# Shaping a nanobody against a bacterial DUF2958 protein

The target was a bacterial protein containing DUF2958, a domain of unknown function, and the sequence used may represent just one domain of the full protein. The binder was a nanobody of 124 residues.

Target sequence: MISDYKDERQGRIPRLYQTESIPAEEKLIYHHFFIGDSHWYAAEFDGEDIFFGYAILNGDLQNAEWGYFSLQELKNVKFGPLRVEVDCSWEVKRFQEI

Starting nanobody: QVKLEESGGGLVQAGGSLRLSCAASERDVNFAIMAWFRQAPGAEREFVAVIDGKRGTTYYADSVKGRFTISRDNAKVTVYLQMNNLKREDTAVYFCAVKFLRFGITDEEKYPYWGQGTQVTVSS

The two are predicted to dock like this:
């Protein structure tokens, strides 16, 4: 069975490339996924597997960057007993508010 | 859905060269981790080479270092494997694979997207 992530079919999260004209700091972040000190903030989703968003790996803020990441891959990330969690309390907000 | 198609395999004499190509269906693959794996008859699939599409950095299995070069063409969304000084031990089906997370880039089980494979046969 697959993670608790819900694809909101009402079109709330933009499809890939739809926010290309929006500055990074103004992009809305619809989801927060995390494991330990690693975080993924999703701004766009293709409706199937691929997100576009901001990733912080192992707390390394200096190398944090915008990019693509796969839902399928996130579901298989393991650090000992830890698995990637969906932040169920996440409220949509601008990237700069993070 | 990412789809991958390998080409360029064939029969070649030892010491010769081949260039494999892997065409991807989606432009977001240009920013992905793109790798080649191979499987010889009766063996487990093994890592060959990987390129980080965003950073351009590469990594090679020890058995192919200095002989194989991985590269890509962003305009065509294509990754290449240039194989020089081929040996009989290089005989295998070669697979292109793609992932997006930078964890486990040499670990085949971490790759969600695979091509069908192309046969490379090195004769004496």
């Amino acid at each position: 069975m697959i993670s608790d992530y819900k694809d909101e079919r009402q079109g709330r999260i933009p499809r890939l490339y739809q926010t290309e004209s929006i500055p990074a700091e103004e992009k809305l972040i619809y989801h927060h996924f995390f494991i330990g000190d690693s975080h993924w903030y999703a701004a766009e989703f293709d409706g199937e597997d691929i997100f576009f968003g901001y990733a912080i790996l192992n707390g390394d803020l200096q190398n944090a960057e915008w990019g693509y990441f796969s839902l399928q891959e996130l579901k298989n990330v393991k650090f000992g007993p830890l698995r990637v969690e969906v932040d169920c309390s996440w409220e949509v907000k601008r990237f700069q508010e993070i | 859905q990412v789809k991958l198609e390998e080409s360029g395999g064939g029969l070649v004499q030892a010491g010769g060269s081949l260039r494999l190509s892997c065409a991807a269906s989606e432009r977001d693959v240009n920013f992905a981790i793109m790798a080649w794996f191979r499987q010889a008859p009766g063996a487990e699939r093994e890592f060959v080479a990987v390129i980080d599409g965003k950073r351009g950095t590469t990594y090679y299995a020890d058995s192919v270092k200095g002989r194989f070069t991985i590269s890509r063409d962003n305009a065509k969304v294509t990754v290449y494997l240039q194989m020089n000084n081929l040996k009989r031990e290089d005989t295998a089906v070669y697979f292109c694979a793609v992932k997006f997370l930078r964890f486990g880039i040499t670990d085949e089980e971490k790759y969600p997207y695979w091509g069908q494979g192309t046969q490379v046969t090195v004769s004496s």

The site spanned strands, helices and loops of the target. It combined aromatic and aliphatic residues, including W40, I50, L57, Y68, F69, L74 and V77, with the acidic D49, E65 and E73. At the start, the nanobody's CDR3 loop covered most of this surface, while CDR1 rested against the target's Y68 and CDR2 reached its E65. Positions are numbered sequentially along each chain, with no antibody numbering scheme.

Every structure here was modelled, and every statement about binding rests on a computed assessment of the interface, with nothing measured. Each mutant was made from the best design so far, the incumbent, and compared with it. All substitutions were in the nanobody.

## Along CDR3

The Y113H mutant was predicted to engage the target far less strongly than the incumbent, which was still the starting design. At the end of CDR3, Y113 had formed a hydrogen bond with the target's D49. Histidine only grazed D49 and Q72, and the nanobody's Q1 also lost its backbone hydrogen bond to the target's E48. Histidine can donate a hydrogen bond, but it is shorter than tyrosine and probably could not span the gap.

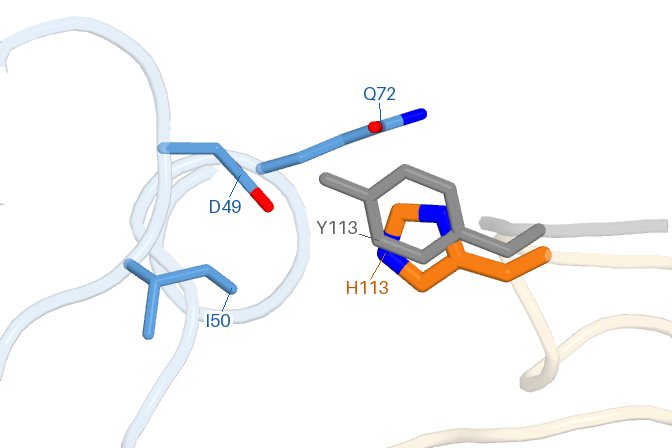
Y113H near the target's D49, I50 and Q72, with the old side chain in gray, the new one in orange and target residues in blue. The close-ups each come from a single predicted structure, whose polar contacts are dashed; the text follows the consensus of the predictions, so the two can differ.

When G104D was introduced, the modelled complex was tighter, and this mutant became the incumbent. Neither glycine nor aspartate at this CDR3 position made a steady contact with the target, so the contacts did not explain the gain. Replacing a flexible glycine may have steadied the loop.

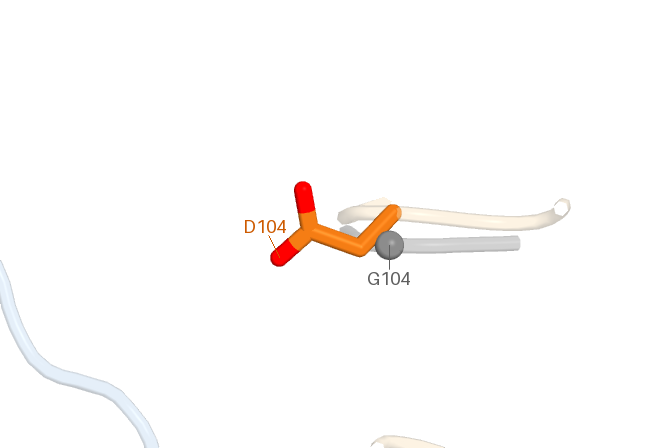
G104D, with no target residue close enough to be drawn.

For the nanobody carrying F103I/Y113S, the predicted association was disfavored relative to the incumbent. F103 had lain against a hydrophobic patch formed by the target's W40, L57, V77 and F79. Isoleucine kept most of that patch but no longer reached F79, while serine at 113 gave up the hydrogen bond to D49. Elsewhere, the nanobody's P112 lost touch with the target's Q72, and its R55 gained a hydrogen bond to the backbone of the target's N63. Both substitutions shortened a contacting side chain, and the loss could not be assigned to either alone.

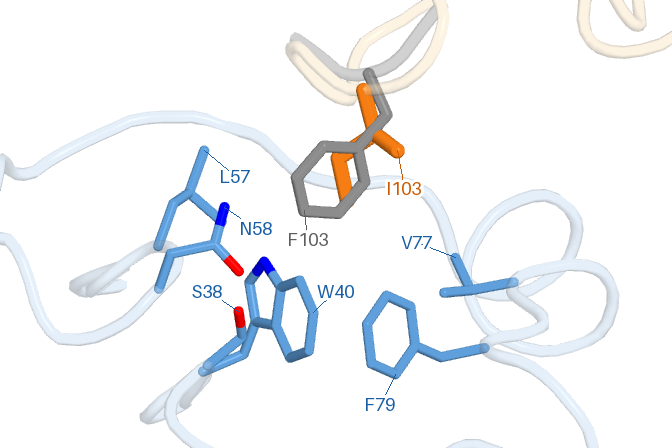
F103I among the target's W40, L57, V77 and F79.

The F100R mutant was predicted to bind far less strongly than the incumbent. The ring of F100 had nestled among the target's I50, Y68, F69 and S70, while its backbone formed a hydrogen bond with E73. With arginine there, the nanobody could not be placed reliably on the target. A flexible, charged side chain was probably a poor replacement for a ring in this largely nonpolar spot, even with acidic residues nearby.

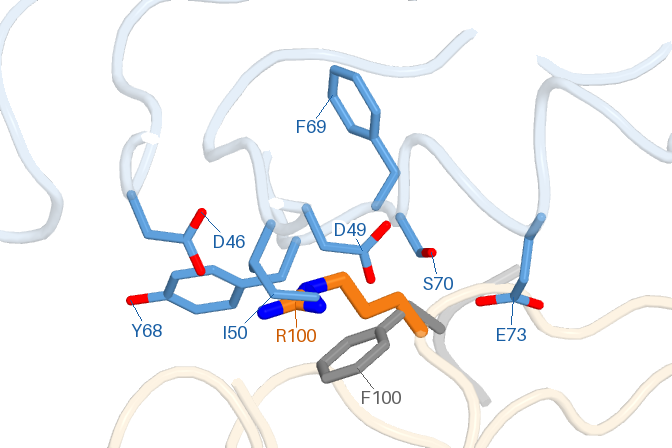
F100R laid onto the earlier design's pose, near the target's I50, Y68, F69, S70 and E73.

## The acidic edge, the hydrophobic patch and CDR1

With K54R in CDR2, the computed complex was about as tight as before, and the incumbent stayed. Lysine had lain alongside the target's E65, formed a salt bridge with it and donated a hydrogen bond to the backbone of W66. Arginine did all the same things, suggesting that either long, positive side chain suited this acidic edge.

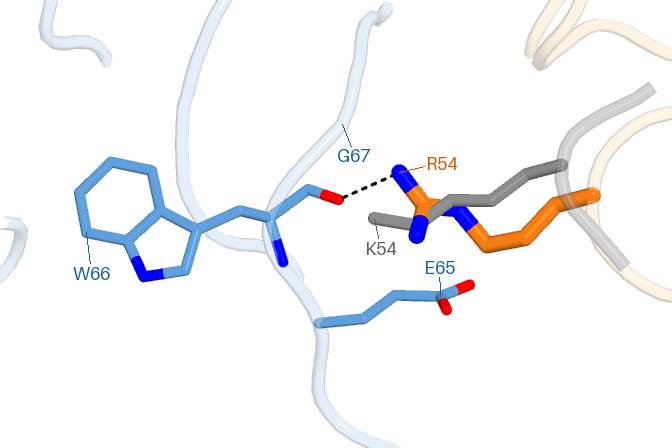
K54R beside the target's E65, W66 and G67.

For the nanobody carrying F103R, the modelled association was strongly disfavored. Where phenylalanine had covered the target's W40, L57, V77 and F79, arginine made no lasting contact. A new contact between the nanobody's Q1 and the target's E48 did not compensate. The likely reason was that a charged group is costly to strip of water, and this greasy patch offered no counter-charge in return.

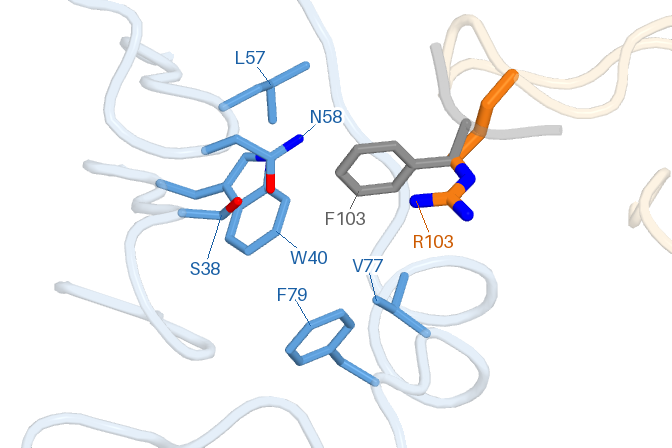
F103R at the target's W40, L57, V77 and F79.

The R27I mutant was predicted to engage the target about as strongly as the incumbent and was not carried forward. In CDR1, R27 had leaned on the target's Y17, whereas isoleucine had no steady partner. The nanobody's R55 and K110 gained hydrogen bonds to the target backbone at N63 and N76, respectively, and F100 lost contact with S70. Either the Y17 contact mattered little or these small shifts offset its loss.

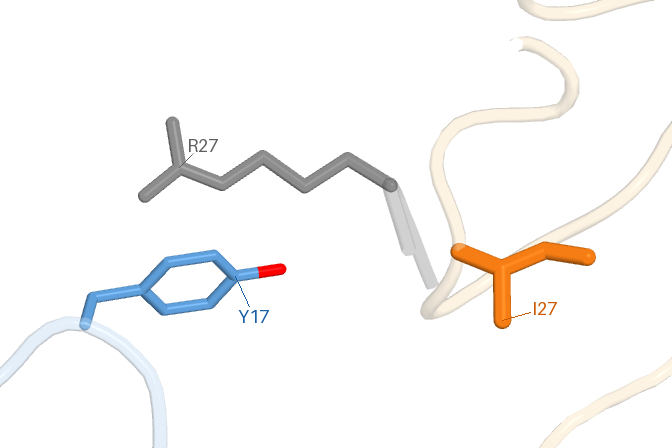
R27I beside the target's Y17.

## CDR3 around the target's D49 and E73

When Y113R was introduced, the predicted complex was weaker. Arginine replaced tyrosine's hydrogen bond to the target's D49 with a salt bridge, so complementary charge was not enough. Taken with the histidine result, this suggested that the position favored tyrosine's particular combination of a rigid ring and a far-reaching hydroxyl.

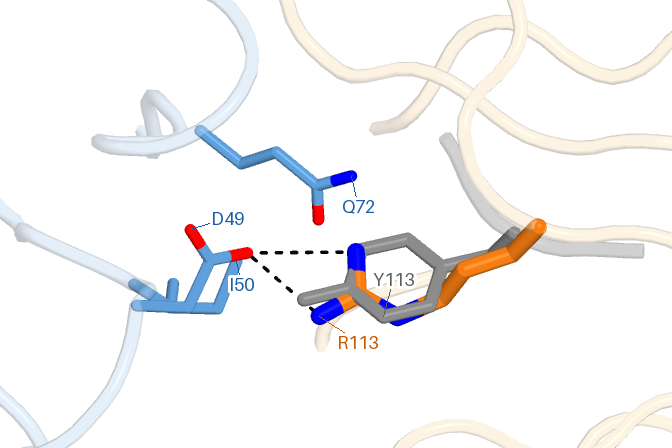
Y113R near the target's D49, I50 and Q72.

For the nanobody carrying L101R, the computed association fell far below the incumbent's. L101 had tucked in among the target's W40, F69, E73 and L74, with a backbone hydrogen bond to E73. The arginine mutant yielded no trustworthy binding arrangement. Although E73 was close, the space that leucine filled was mostly hydrophobic and probably could not accommodate a long, charged side chain.

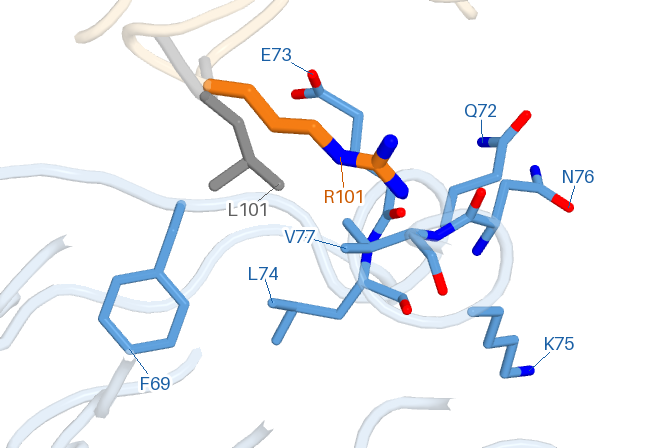
L101R laid onto the earlier design's pose, near the target's F69, E73, L74 and V77.

The P112E mutant was predicted to bind less strongly than the incumbent. Proline had rested against the target's Q72 and E73. Glutamate kept the Q72 contact, lost the one with E73 and brought its negative charge close to D49. Repulsion may have contributed, as may the loss of proline's constraint on the CDR3 backbone.

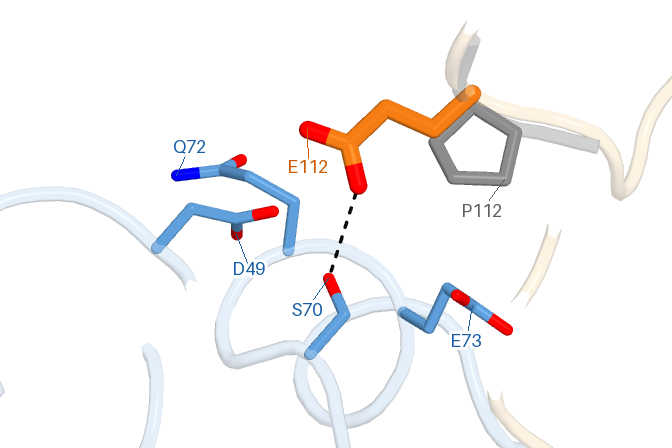
P112E near the target's D49, S70, Q72 and E73.

When K99S was introduced, the modelled complex was far weaker. K99 had lain against the target's E73 and formed a salt bridge with it. Serine has neither the reach nor the charge to do so, and the model no longer settled on a dependable position for the nanobody. This suggested that the charge pair helped locate CDR3, whose backbone also bonded to E73 at positions 100 and 101.

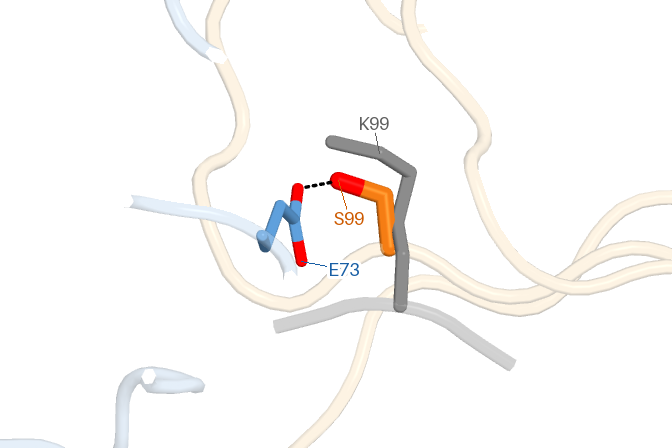
K99S opposite the target's E73.

## CDR2 and the middle of CDR3

For the nanobody carrying K54Y/L101N, the predicted association was strongly disfavored, and the nanobody sat differently on the target. Position 54 left E65 and W66, with the tyrosine landing against the target's L16 and Y17. Position 101 left its hydrophobic niche, with the asparagine touching W66. Removing a salt bridge and making a nonpolar contact residue polar could each have unsettled the original arrangement, but their effects could not be separated.

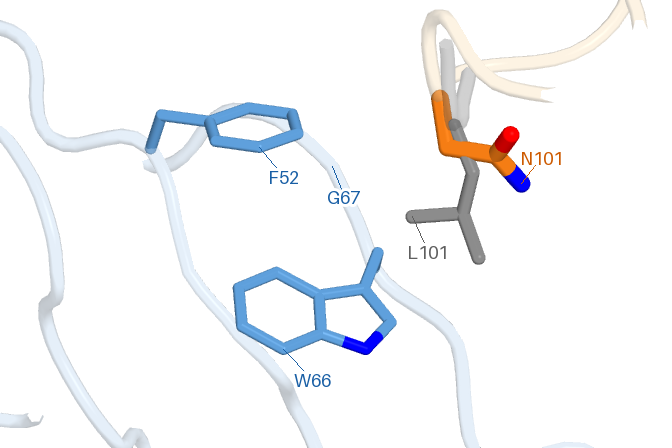
L101N near the target's F52, W66 and G67, with the old binder laid onto the new pose.

The G53M/F103Y mutant was predicted to engage the target more strongly and became the incumbent, with G104D retained. Tyrosine at 103 preserved the ring's contacts with the target's W40, L57, V77 and F79 and added a hydrogen bond to S38. Position 53 in CDR2 made no steady contact as either glycine or methionine. The new hydrogen bond was a plausible source of the gain, but neither substitution was tested alone, and methionine might have helped by shaping CDR2.

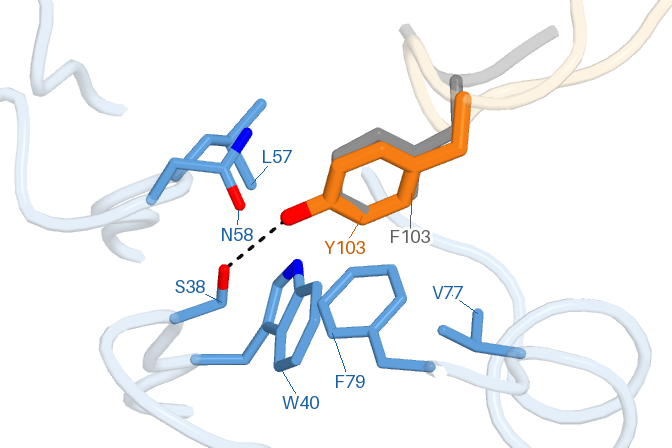
F103Y among the target's S38, W40, L57, V77 and F79.

With L101F, the computed complex was weaker. Phenylalanine kept leucine's contacts with the target's W40, E73 and L74, as well as the backbone hydrogen bond, but traded F69 for V77. The nanobody's K54 also lost its close fit against E65 and its hydrogen bond to W66, and K99 no longer lay snugly against E73. The larger ring may have nudged the nanobody out of place, which would mean that shape mattered here as well as hydrophobicity.

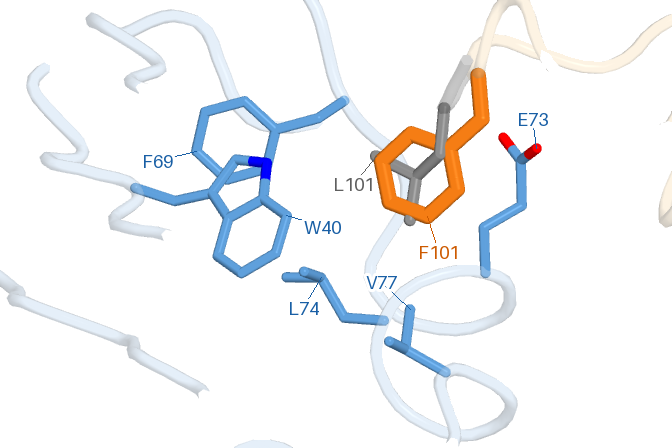
L101F among the target's W40, F69, E73, L74 and V77.

## CDR1 and the flank of CDR3

For the nanobody carrying D28Y, the predicted association was favored over the incumbent, which it replaced. In CDR1, aspartate had touched only the target's Y68. Tyrosine kept that contact and extended to L16 and I50. An aromatic ring probably suited these nonpolar neighbors better than a short carboxylate did, and the substitution also removed a negative charge facing a generally acidic target.

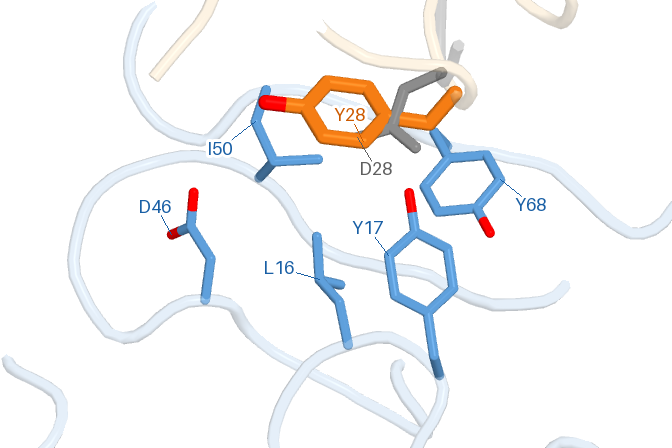
D28Y near the target's L16, Y17, D46, I50 and Y68.

The P112I mutant was predicted to bind less strongly than the incumbent. Isoleucine touched the target's Q72 and E73 just as proline had, although the nanobody's F100 lost contact with S70. Since both an acidic and a hydrophobic replacement had fallen short, proline's value may have lain in holding the shape of the loop.

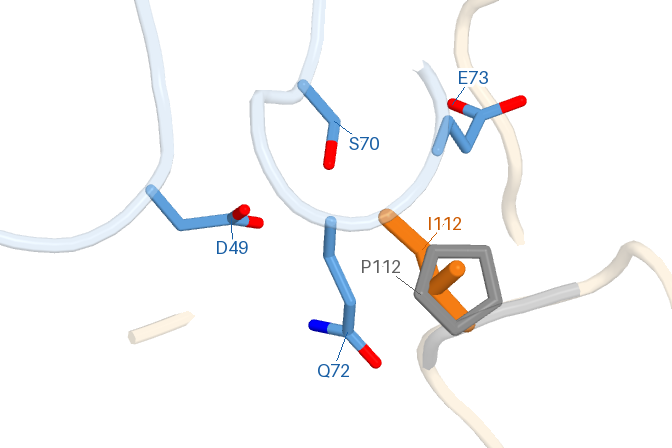
P112I near the target's D49, S70, Q72 and E73.

## What the target favored

The best design carried D28Y/G53M/F103Y/G104D. It was predicted to bind far more strongly than the starting nanobody, and its interface was modelled with confidence.

Final nanobody: QVKLEESGGGLVQAGGSLRLSCAASERYVNFAIMAWFRQAPGAEREFVAVIDMKRGTTYYADSVKGRFTISRDNAKVTVYLQMNNLKREDTAVYFCAVKFLRYDITDEEKYPYWGQGTQVTVSS

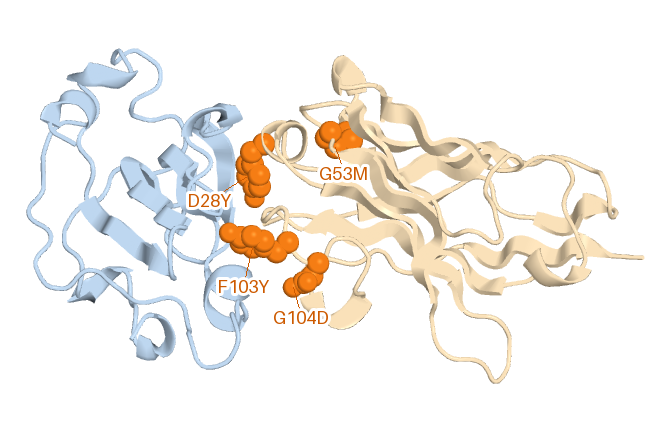
The whole final complex, with the target in pale blue, the nanobody in pale orange and the side chains that differ from the start as orange spheres.

The predictions favored an interface built on a hydrophobic stretch of CDR3. That meant phenylalanine at 100 against the target's I50, Y68 and F69, leucine at 101 beside F69 and L74, and an aromatic ring at 103 over W40, L57, V77 and F79. Tyrosine at 103 could also reach S38, though its benefit was seen only together with G53M. In CDR1, tyrosine at 28 extended the nonpolar contact to the target's L16 and I50.

Around that core, the models favored polar groups in specific places: lysine at 99 for the target's E73, lysine or arginine at 54 for E65, and tyrosine at 113 for D49. The nanobody's R55 and R102 also paired with E65 but were never varied. Proline was preferred at 112, and aspartate over glycine at 104 despite making no steady contact, while position 27 tolerated isoleucine.

The predictions argued against arginine at 100, 101 or 103, a bulkier ring at 101, shortening K99 to serine, and the replacements tried for P112 and Y113. Acidic as this target was, the models favored positive charge only where it met a carboxylate without displacing a well-fitted ring or hydrophobic side chain.